The target was a DUF4625 domain-containing protein from Saprospirales: MFTIAACHDHNHEDDTTAPAATIHTPTENESVSGEVHIEITVTDESLHEMEVKVTKDSDGSTLYEDTPSVHDKTEYDFHEHFTPVLTEETPVTLTVTVSDHSDHTTTKTVKFKVKP

The starting binder was a nanobody of 118 residues: QVQLVETGGGLVQAGGSLRLSCATSGFTFSRRIMGWYRQAPGKERELVASIERDGDTDYADSVKGRFTISRDNAKNTISLEMNSLKPDDTAVYYCNIVPFGGREPDNWGQGTQVTVSS

Predicted complex (target, then binder):
Amino acid sequence: MFTIAACHDHNHEDDTTAPAATIHTPTENESVSGEVHIEITVTDESLHEMEVKVTKDSDGSTLYEDTPSVHDKTEYDFHEHFTPVLTEETPVTLTVTVSDHSDHTTTKTVKFKVKP
Amino acid sequence: QVQLVETGGGLVQAGGSLRLSCATSGFTFSRRIMGWYRQAPGKERELVASIERDGDTDYADSVKGRFTISRDNAKNTISLEMNSLKPDDTAVYYCNIVPFGGREPDNWGQGTQVTVSS
């Protein structure tokens, strides 16, 4: 007796690779003055959501949050910049989280410093 | 502090229309996915409409074709146009950020009551 499950073991999207994310800028341990530039490329067979966040290392407070529209794309290039309001050189973390429609999630981080 | 102020609710007859409005502050509105949720008595709060930063929209099946979400990034507001209202649409309506991954938002306004009579 053969089970129907063996005949239904087609590839389905939820078995695909997790999204790929590459942070081009900033780079690890870089020190930037004033304006922060963020450049990221994400890829997947079918992107769902993307979140870009910059937080202070000292208390986790948010300096930047963005949820760009990536739904159903296979590739997305994120290019943004912002000028945080800071009074001293501040260690920060950029966190990129991206998901696909198969509920795979990829998180990448870069630690860097921002001088006012 | 995220602040969310819903207005525009009221009592309407079935088949009627309402427009809800939401004023926001305390976050960078133009960079966030925004949405309307509702909570009927004895039910969990559910997302019924969402709008991405580029204006792309999504709707719960129960409201497709009847509700329209819109945003105004210059005023930091979202709106919900509700047409062909049914008694099952009776609920308190809330606006909020739609967090990544469909998680519940941390902070809520008072909401605005919509009551649809037969």

The site lay across the target's strands at Glu49 to Glu51, Tyr64 to Asp66, Phe78, Glu80, His81 and Thr97 to Ser99, and took in loop residues Thr67 to Ser69 and His71. Numbering is sequential along each chain and follows no antibody scheme. All structures and outcomes here were computed, so experiments might show something different.

The first design carried Phe100→Val in the binder's CDR3, where the ring had rested against target Glu49, Met50, Glu51, Thr97 and Val98. With this edit, predicted binding got far worse than at the start. No reliable pose emerged, probably because valine alone left too much of that patch uncovered.

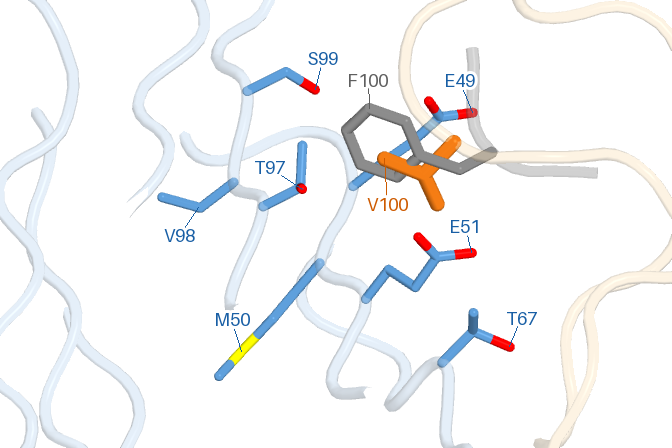
Phe100→Val beside target Glu49 to Glu51 and Thr97 to Ser99, with the old side chain gray, the new one orange and target residues blue. Throughout, dashed lines are the polar contacts of just the one model drawn; the text follows the consensus of the predictions, so the two can differ.

Gly101→Phe changed the neighboring binder residue, which had made only a backbone hydrogen bond to target Glu49. The prediction was that it weakened binding relative to the start. The new ring lay against target Glu49, Glu51, Thr97 and Ser99, while contacts shifted elsewhere and binder Ile33 lost its backbone bond to target Thr67. Two adjacent rings may have competed for one patch.

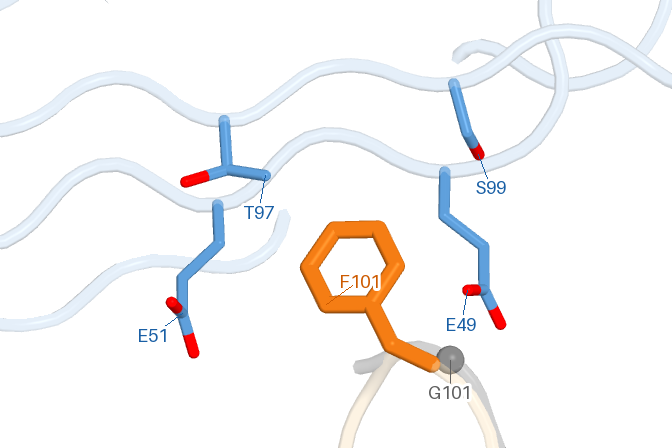
Gly101→Phe with target Glu49, Glu51, Thr97 and Ser99.

Arg32→Ala shortened a CDR1 side chain that had leaned on target Glu65 and formed a salt bridge with it. Carrying this edit, the binder was greatly impaired in modelled binding against the start. It could not be placed with confidence, which might have reflected the loss of either charge or bulk.

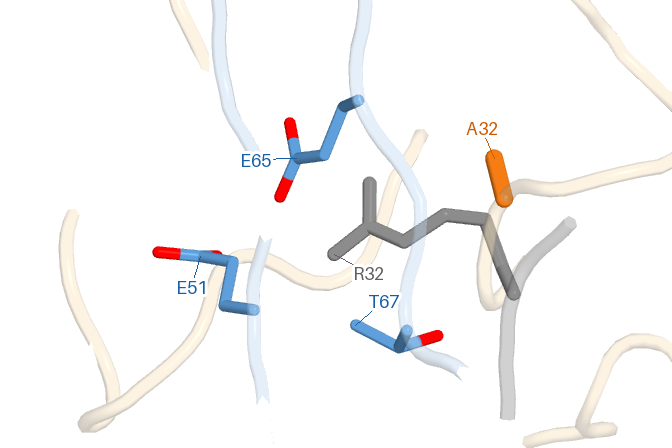
Arg32→Ala with target Glu51, Glu65 and Thr67.

Arg32→Leu replaced the same partner of target Glu65 with a sizeable hydrophobic residue. Here, predicted binding stayed about where it was, and the starting design was kept. Leucine touched target Glu65 and Asp66 without a salt bridge. Set beside alanine, this suggested that position 32 depended more on packing than on charge.

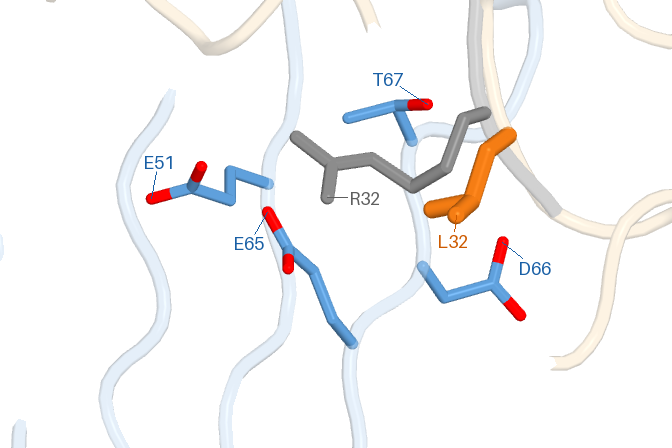
Arg32→Leu with target Glu51, Glu65, Asp66 and Thr67.

Asp54→Tyr altered a CDR2 residue that had sat against target Ser69 and hydrogen-bonded to it. The edit was expected to weaken binding greatly compared with the start. No dependable pose was found, perhaps because the large ring did not fit where the short aspartate had.

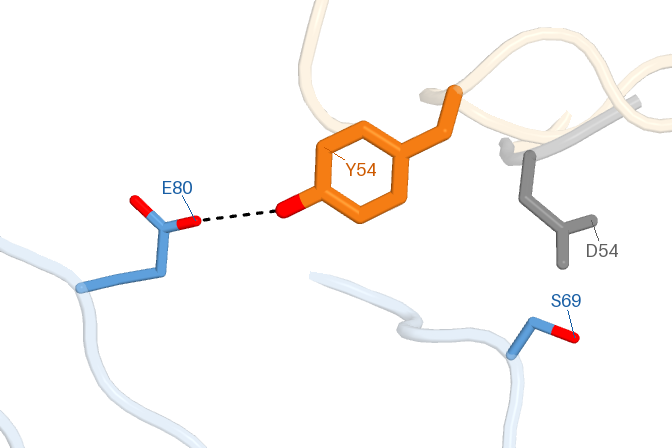
Asp54→Tyr with target Ser69 and Glu80.

Arg31→Asp reversed a charge in CDR1, where arginine had lain along target Tyr64 and Asp66 while its backbone bonded to Thr67. In relation to the start, this binder was severely impaired in predicted binding. It had no settled pose, and repulsion from target Asp66 and Glu80 was a likely cause.

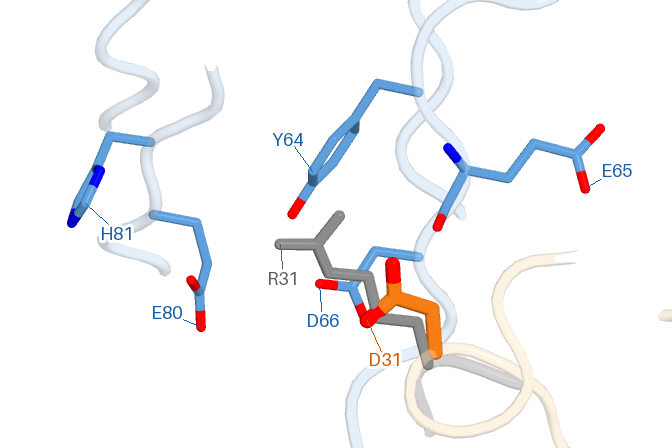
Arg31→Asp laid onto the earlier design's pose, with target Tyr64, Asp66 and Glu80.

Glu52→Gln neutralized a CDR2 side chain that had touched and hydrogen-bonded to target Ser69. With this edit, computed binding got better, making it the best design so far. Glutamine only grazed target Pro68 and Ser69, so the contacts did not explain the gain. Shedding a negative charge near an acidic surface may have helped.

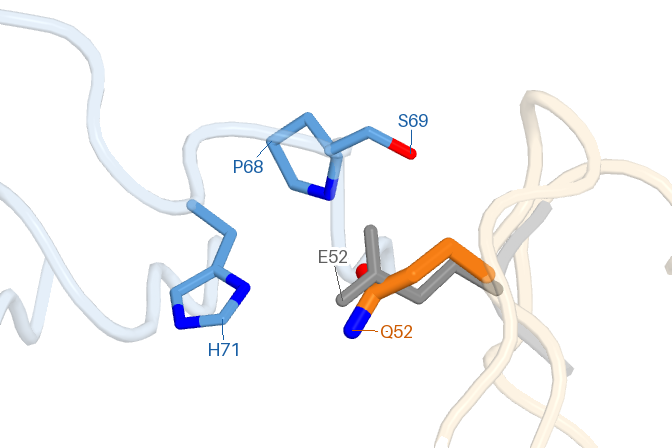
Glu52→Gln with target Pro68, Ser69 and His71.

That design then received Gln52→Glu + Phe100→Val + Gly101→Phe. Binder Gln52 had brushed target Pro68 and Ser69, Phe100 had covered the patch around target Met50, and Gly101 had bonded to target Glu49. The prediction was that the combination strengthened binding greatly, and it became the best design so far and the base for further edits.

The restored Glu52 regained its bond to target Ser69. Phe101 now spanned target Glu49 to Glu51 and Thr97 to Ser99, with Val100 alongside on target Glu49 and Thr67. Binder Arg31 gained a hydrogen bond to target Tyr64 and a salt bridge to Glu80. Only the two CDR3 edits separated this design from the start, and each had been unfavorable alone. Valine probably made room for the ring at 101 to settle across both strands.

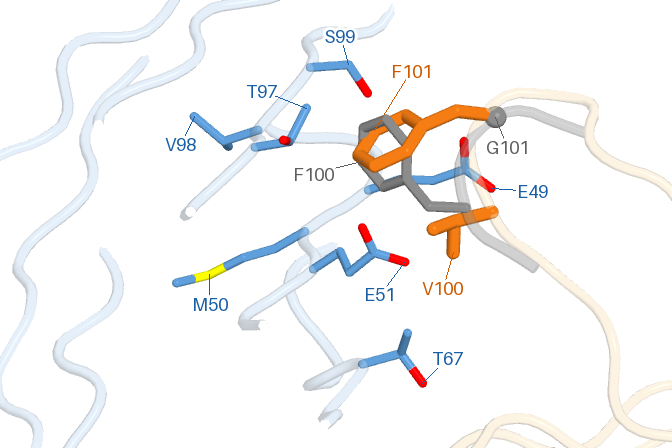
Phe100→Val + Gly101→Phe with target Glu49 to Glu51, Thr67 and Thr97 to Ser99.

Arg31→Ile + Arg53→Ile + Asp54→Ser replaced both arginines that had paired with target Asp66 and Glu80, along with a partner of target Ser69. Carrying these edits, the binder fell far below the best design so far in modelled binding. No credible pose remained. Leaving the target's acids without positive partners was a plausible reason, though no edit could be singled out.

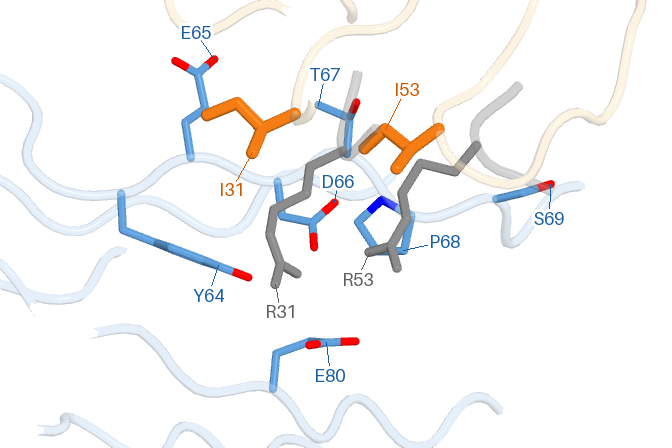
Arg31→Ile + Arg53→Ile with target Tyr64, Asp66, Thr67 and Glu80.

In Arg53→Gln + Asp54→Arg + Val100→Thr, the old residues had respectively bridged to target Asp66 and Glu80, bonded to Ser69, and touched Glu49 and Thr67. For this set, predicted binding got far worse. The binder's placement was uncertain, and lost salt bridges, added bulk at 54 or polarity at 100 could each have contributed.

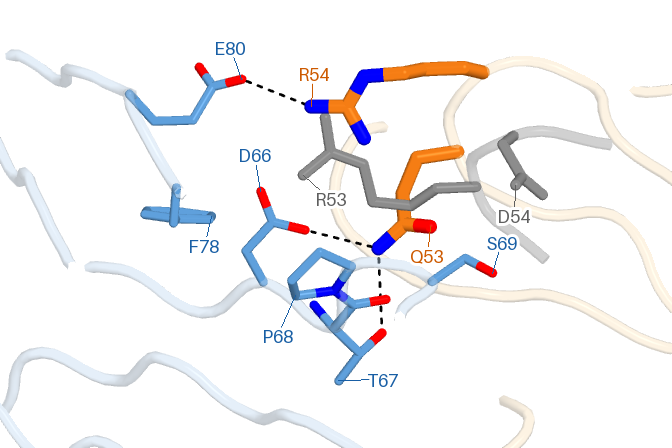
Arg53→Gln + Asp54→Arg with target Asp66, Ser69, Phe78 and Glu80.

Arg31→Tyr exchanged the side chain that had hydrogen-bonded to target Tyr64 and paired with Asp66 and Glu80. It was expected to weaken binding relative to the best design so far. Tyrosine kept the packing on target Tyr64 and Asp66 and the backbone bonds to Thr67, but lost the other polar links. Packing apparently could not stand in for them.

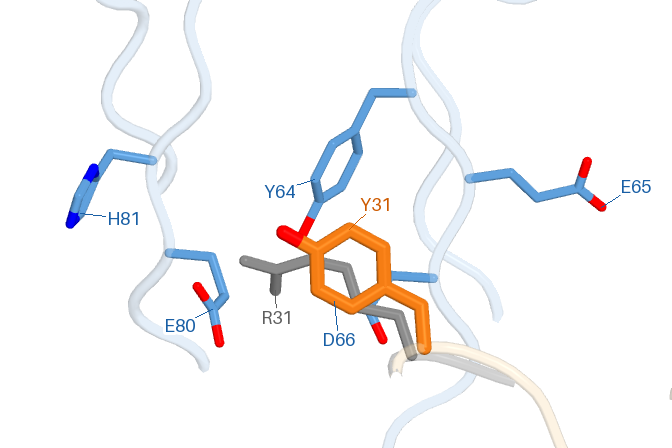
Arg31→Tyr with target Tyr64, Asp66, Glu80 and His81.

Asp54→Tyr was tried again, now on the best design so far, where aspartate had held target Ser69 through both backbone and side-chain hydrogen bonds. The resulting binder was greatly impaired in computed binding. Tyrosine only skimmed target Ser69, Tyr76 and Glu80, and binder Ile33 lost its backbone bond to target Thr67. The ring seemed to unsettle neighboring contacts while offering little in return.

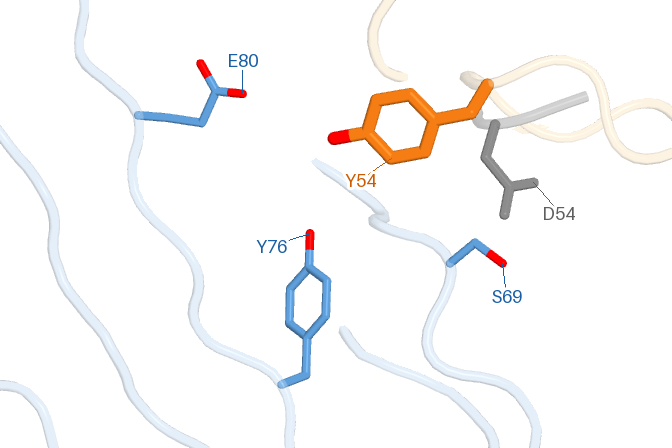
Asp54→Tyr with target Ser69, Tyr76 and Glu80.

Arg53→Ser trimmed the CDR2 residue that had rested on target Asp66 and Thr67 and bridged to Asp66 and Glu80. With this edit, predicted binding got worse. Serine scarcely reached target Thr67, and backbone bonds from binder Ile33 and Asp54 to the target also went. The long, positive side chain had probably steadied its neighbors as well as pairing with the acids.

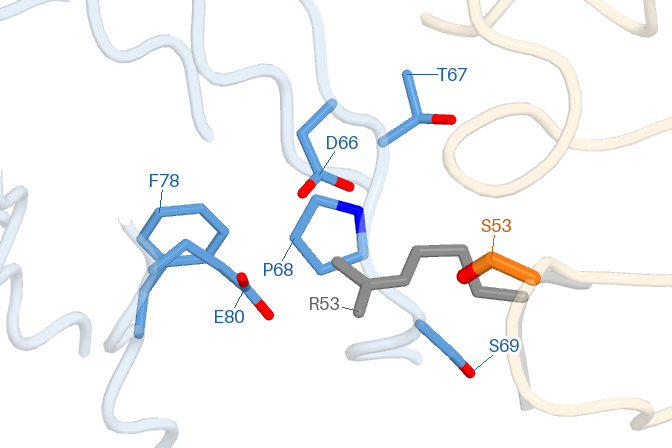
Arg53→Ser with target Asp66, Thr67, Ser69 and Glu80.

Glu52→Ala + Arg53→Lys + Asp54→Gly changed both partners of target Ser69 and the salt-bridging arginine between them. The prediction was that binding was roughly unchanged, and the edits were not carried forward. Lys53 kept a salt bridge to target Asp66 and touched Pro68, Ala52 hardly met target Ser69, and Gly54 made no steady contact. Binder Arg31 also lost its salt bridges and its bond to target Tyr64. The contacts did not account for this tolerance, although removing two negative charges might have offset the losses.

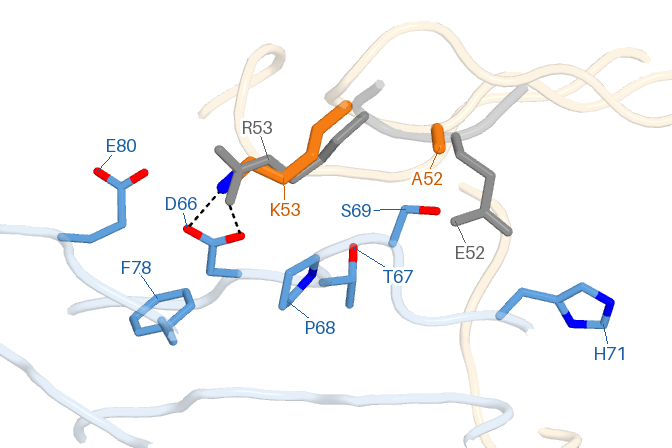
Glu52→Ala + Arg53→Lys with target Asp66, Pro68, Ser69 and Glu80.

Arg31→Gly removed the side chain that had engaged target Tyr64, Asp66 and Glu80. Carrying it, the binder was impaired in modelled binding against the best design so far. Glycine retained the backbone bonds to target Thr67 and nothing else, and binder Asp54 lost its backbone bond to target Ser69. The main chain seemed able to hold CDR1 in position, with arginine adding to its grip.

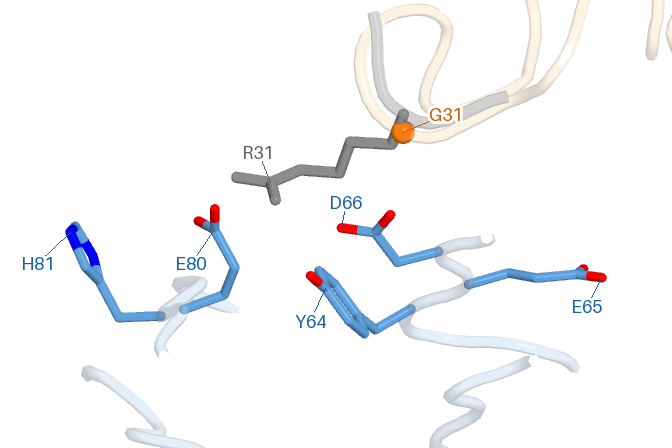
Arg31→Gly with target Tyr64, Asp66 and Glu80.

Asp54→Thr + Phe101→Tyr + Arg103→Asn altered a partner of target Ser69, the ring over the Met50 patch, and a CDR3 salt bridge to target Glu51. With the three together, predicted binding got far worse. No trustworthy pose emerged. A poorly accommodated hydroxyl at 101 or the missing charge at 103 might have mattered, but neither was separable from the edit at 54.

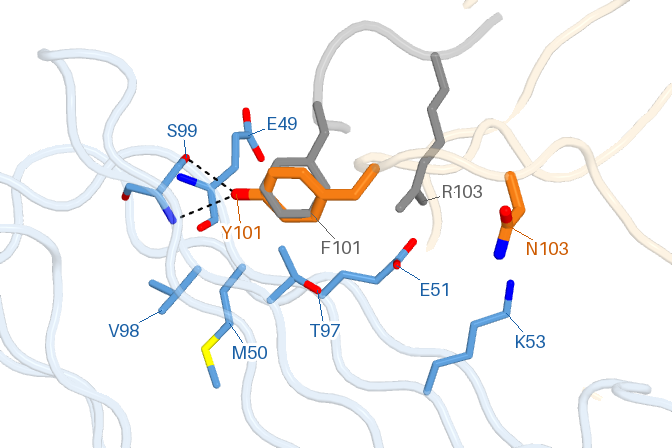
Phe101→Tyr + Arg103→Asn with target Glu49 to Glu51, Lys53 and Thr97 to Ser99.

Phe101→Asn put a small amide in place of the ring that had covered target Glu49 to Glu51 and Thr97 to Ser99. It was expected to weaken binding greatly. The binder had no reliable placement, as when Phe100→Val had left this patch without a ring. Although mostly polar, those target residues also present carbon surfaces, which probably suited a broad, flat hydrophobic partner.

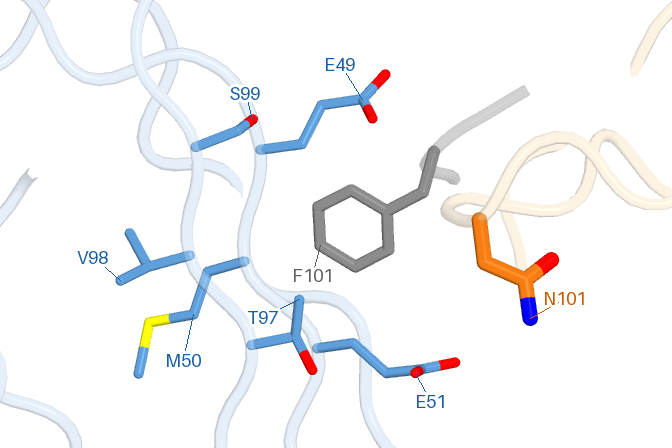
Phe101→Asn with target Glu49 to Glu51 and Thr97 to Ser99.

Val100→Asn introduced a polar side chain where valine had nestled against target Glu49 and Thr67. In relation to the best design so far, this binder was severely impaired in predicted binding. Asparagine still touched target Glu49 and gained a hydrogen bond to the Met50 backbone, but lost contact with Thr67. The new bond probably did not repay the cost of taking an amide out of water.

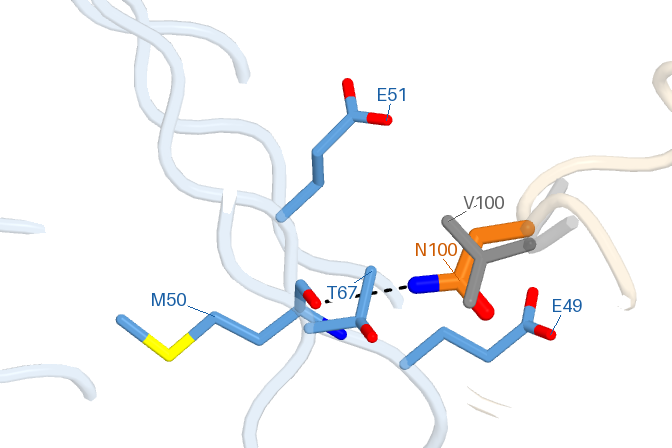
Val100→Asn with target Glu49, Met50, Glu51 and Thr67.

Glu52→Asp + Thr57→Ala + Val100→Ile changed a partner of target Ser69, a CDR2 residue with no steady target contact, and the valine on target Glu49 and Thr67. Here, computed binding got worse. Asp52 barely reached target Ser69, Ala57 stayed out of contact, and Ile100 additionally touched target Glu51. Binder Ile33 and Asp54 lost backbone bonds to the target. Either the shorter acid or the extra bulk at 100 could have shifted the fit.

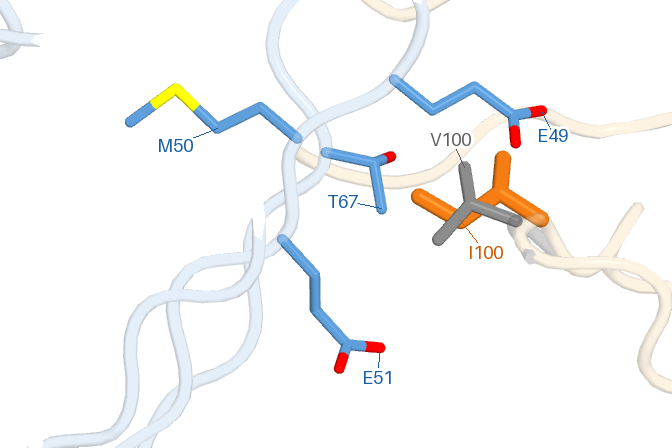
Val100→Ile with target Glu49, Met50, Glu51 and Thr67.

The best design overall carried Phe100→Val + Gly101→Phe, had a confidently modelled interface, and was predicted to bind far better than the start: QVQLVETGGGLVQAGGSLRLSCATSGFTFSRRIMGWYRQAPGKERELVASIERDGDTDYADSVKGRFTISRDNAKNTISLEMNSLKPDDTAVYYCNIVPVFGREPDNWGQGTQVTVSS

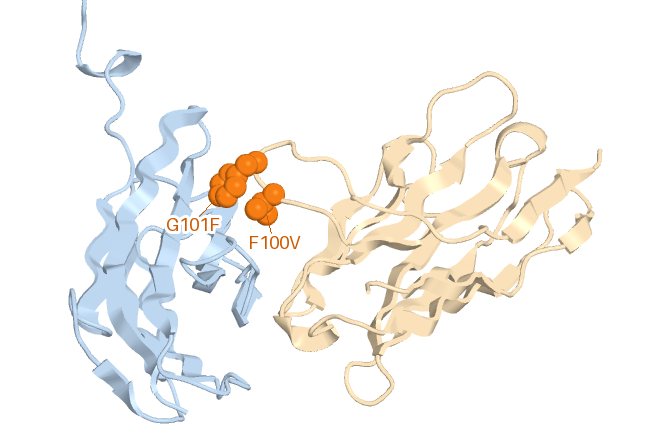
The whole final complex, with the target pale blue, the binder pale orange, and binder Val100 and Phe101 as orange spheres.

The predictions favored a single phenylalanine over target Glu49 to Glu51 and Thr97 to Ser99, best placed at binder position 101 with a compact, nonpolar valine at 100. They favored arginines at binder 31 and 53 facing target Asp66 and Glu80, supported by backbone bonds from binder 31 and 33 to target Thr67. Binder position 32 needed enough side chain to pack on target Glu65, and either arginine or leucine served.

The hydrogen bonds from binder 52 and 54 to target Ser69 looked more negotiable. Glutamine at 52 was favorable in the starting design but was never combined with the rearranged CDR3. Binder Asp56 and Arg103 engaged target His71 and Glu51 respectively, though neither was tested alone. The predictions argued against an acid at 31, very short side chains at 32 or 53, tyrosine at 54, asparagine at 100 or 101, and phenylalanines at both of those positions at once.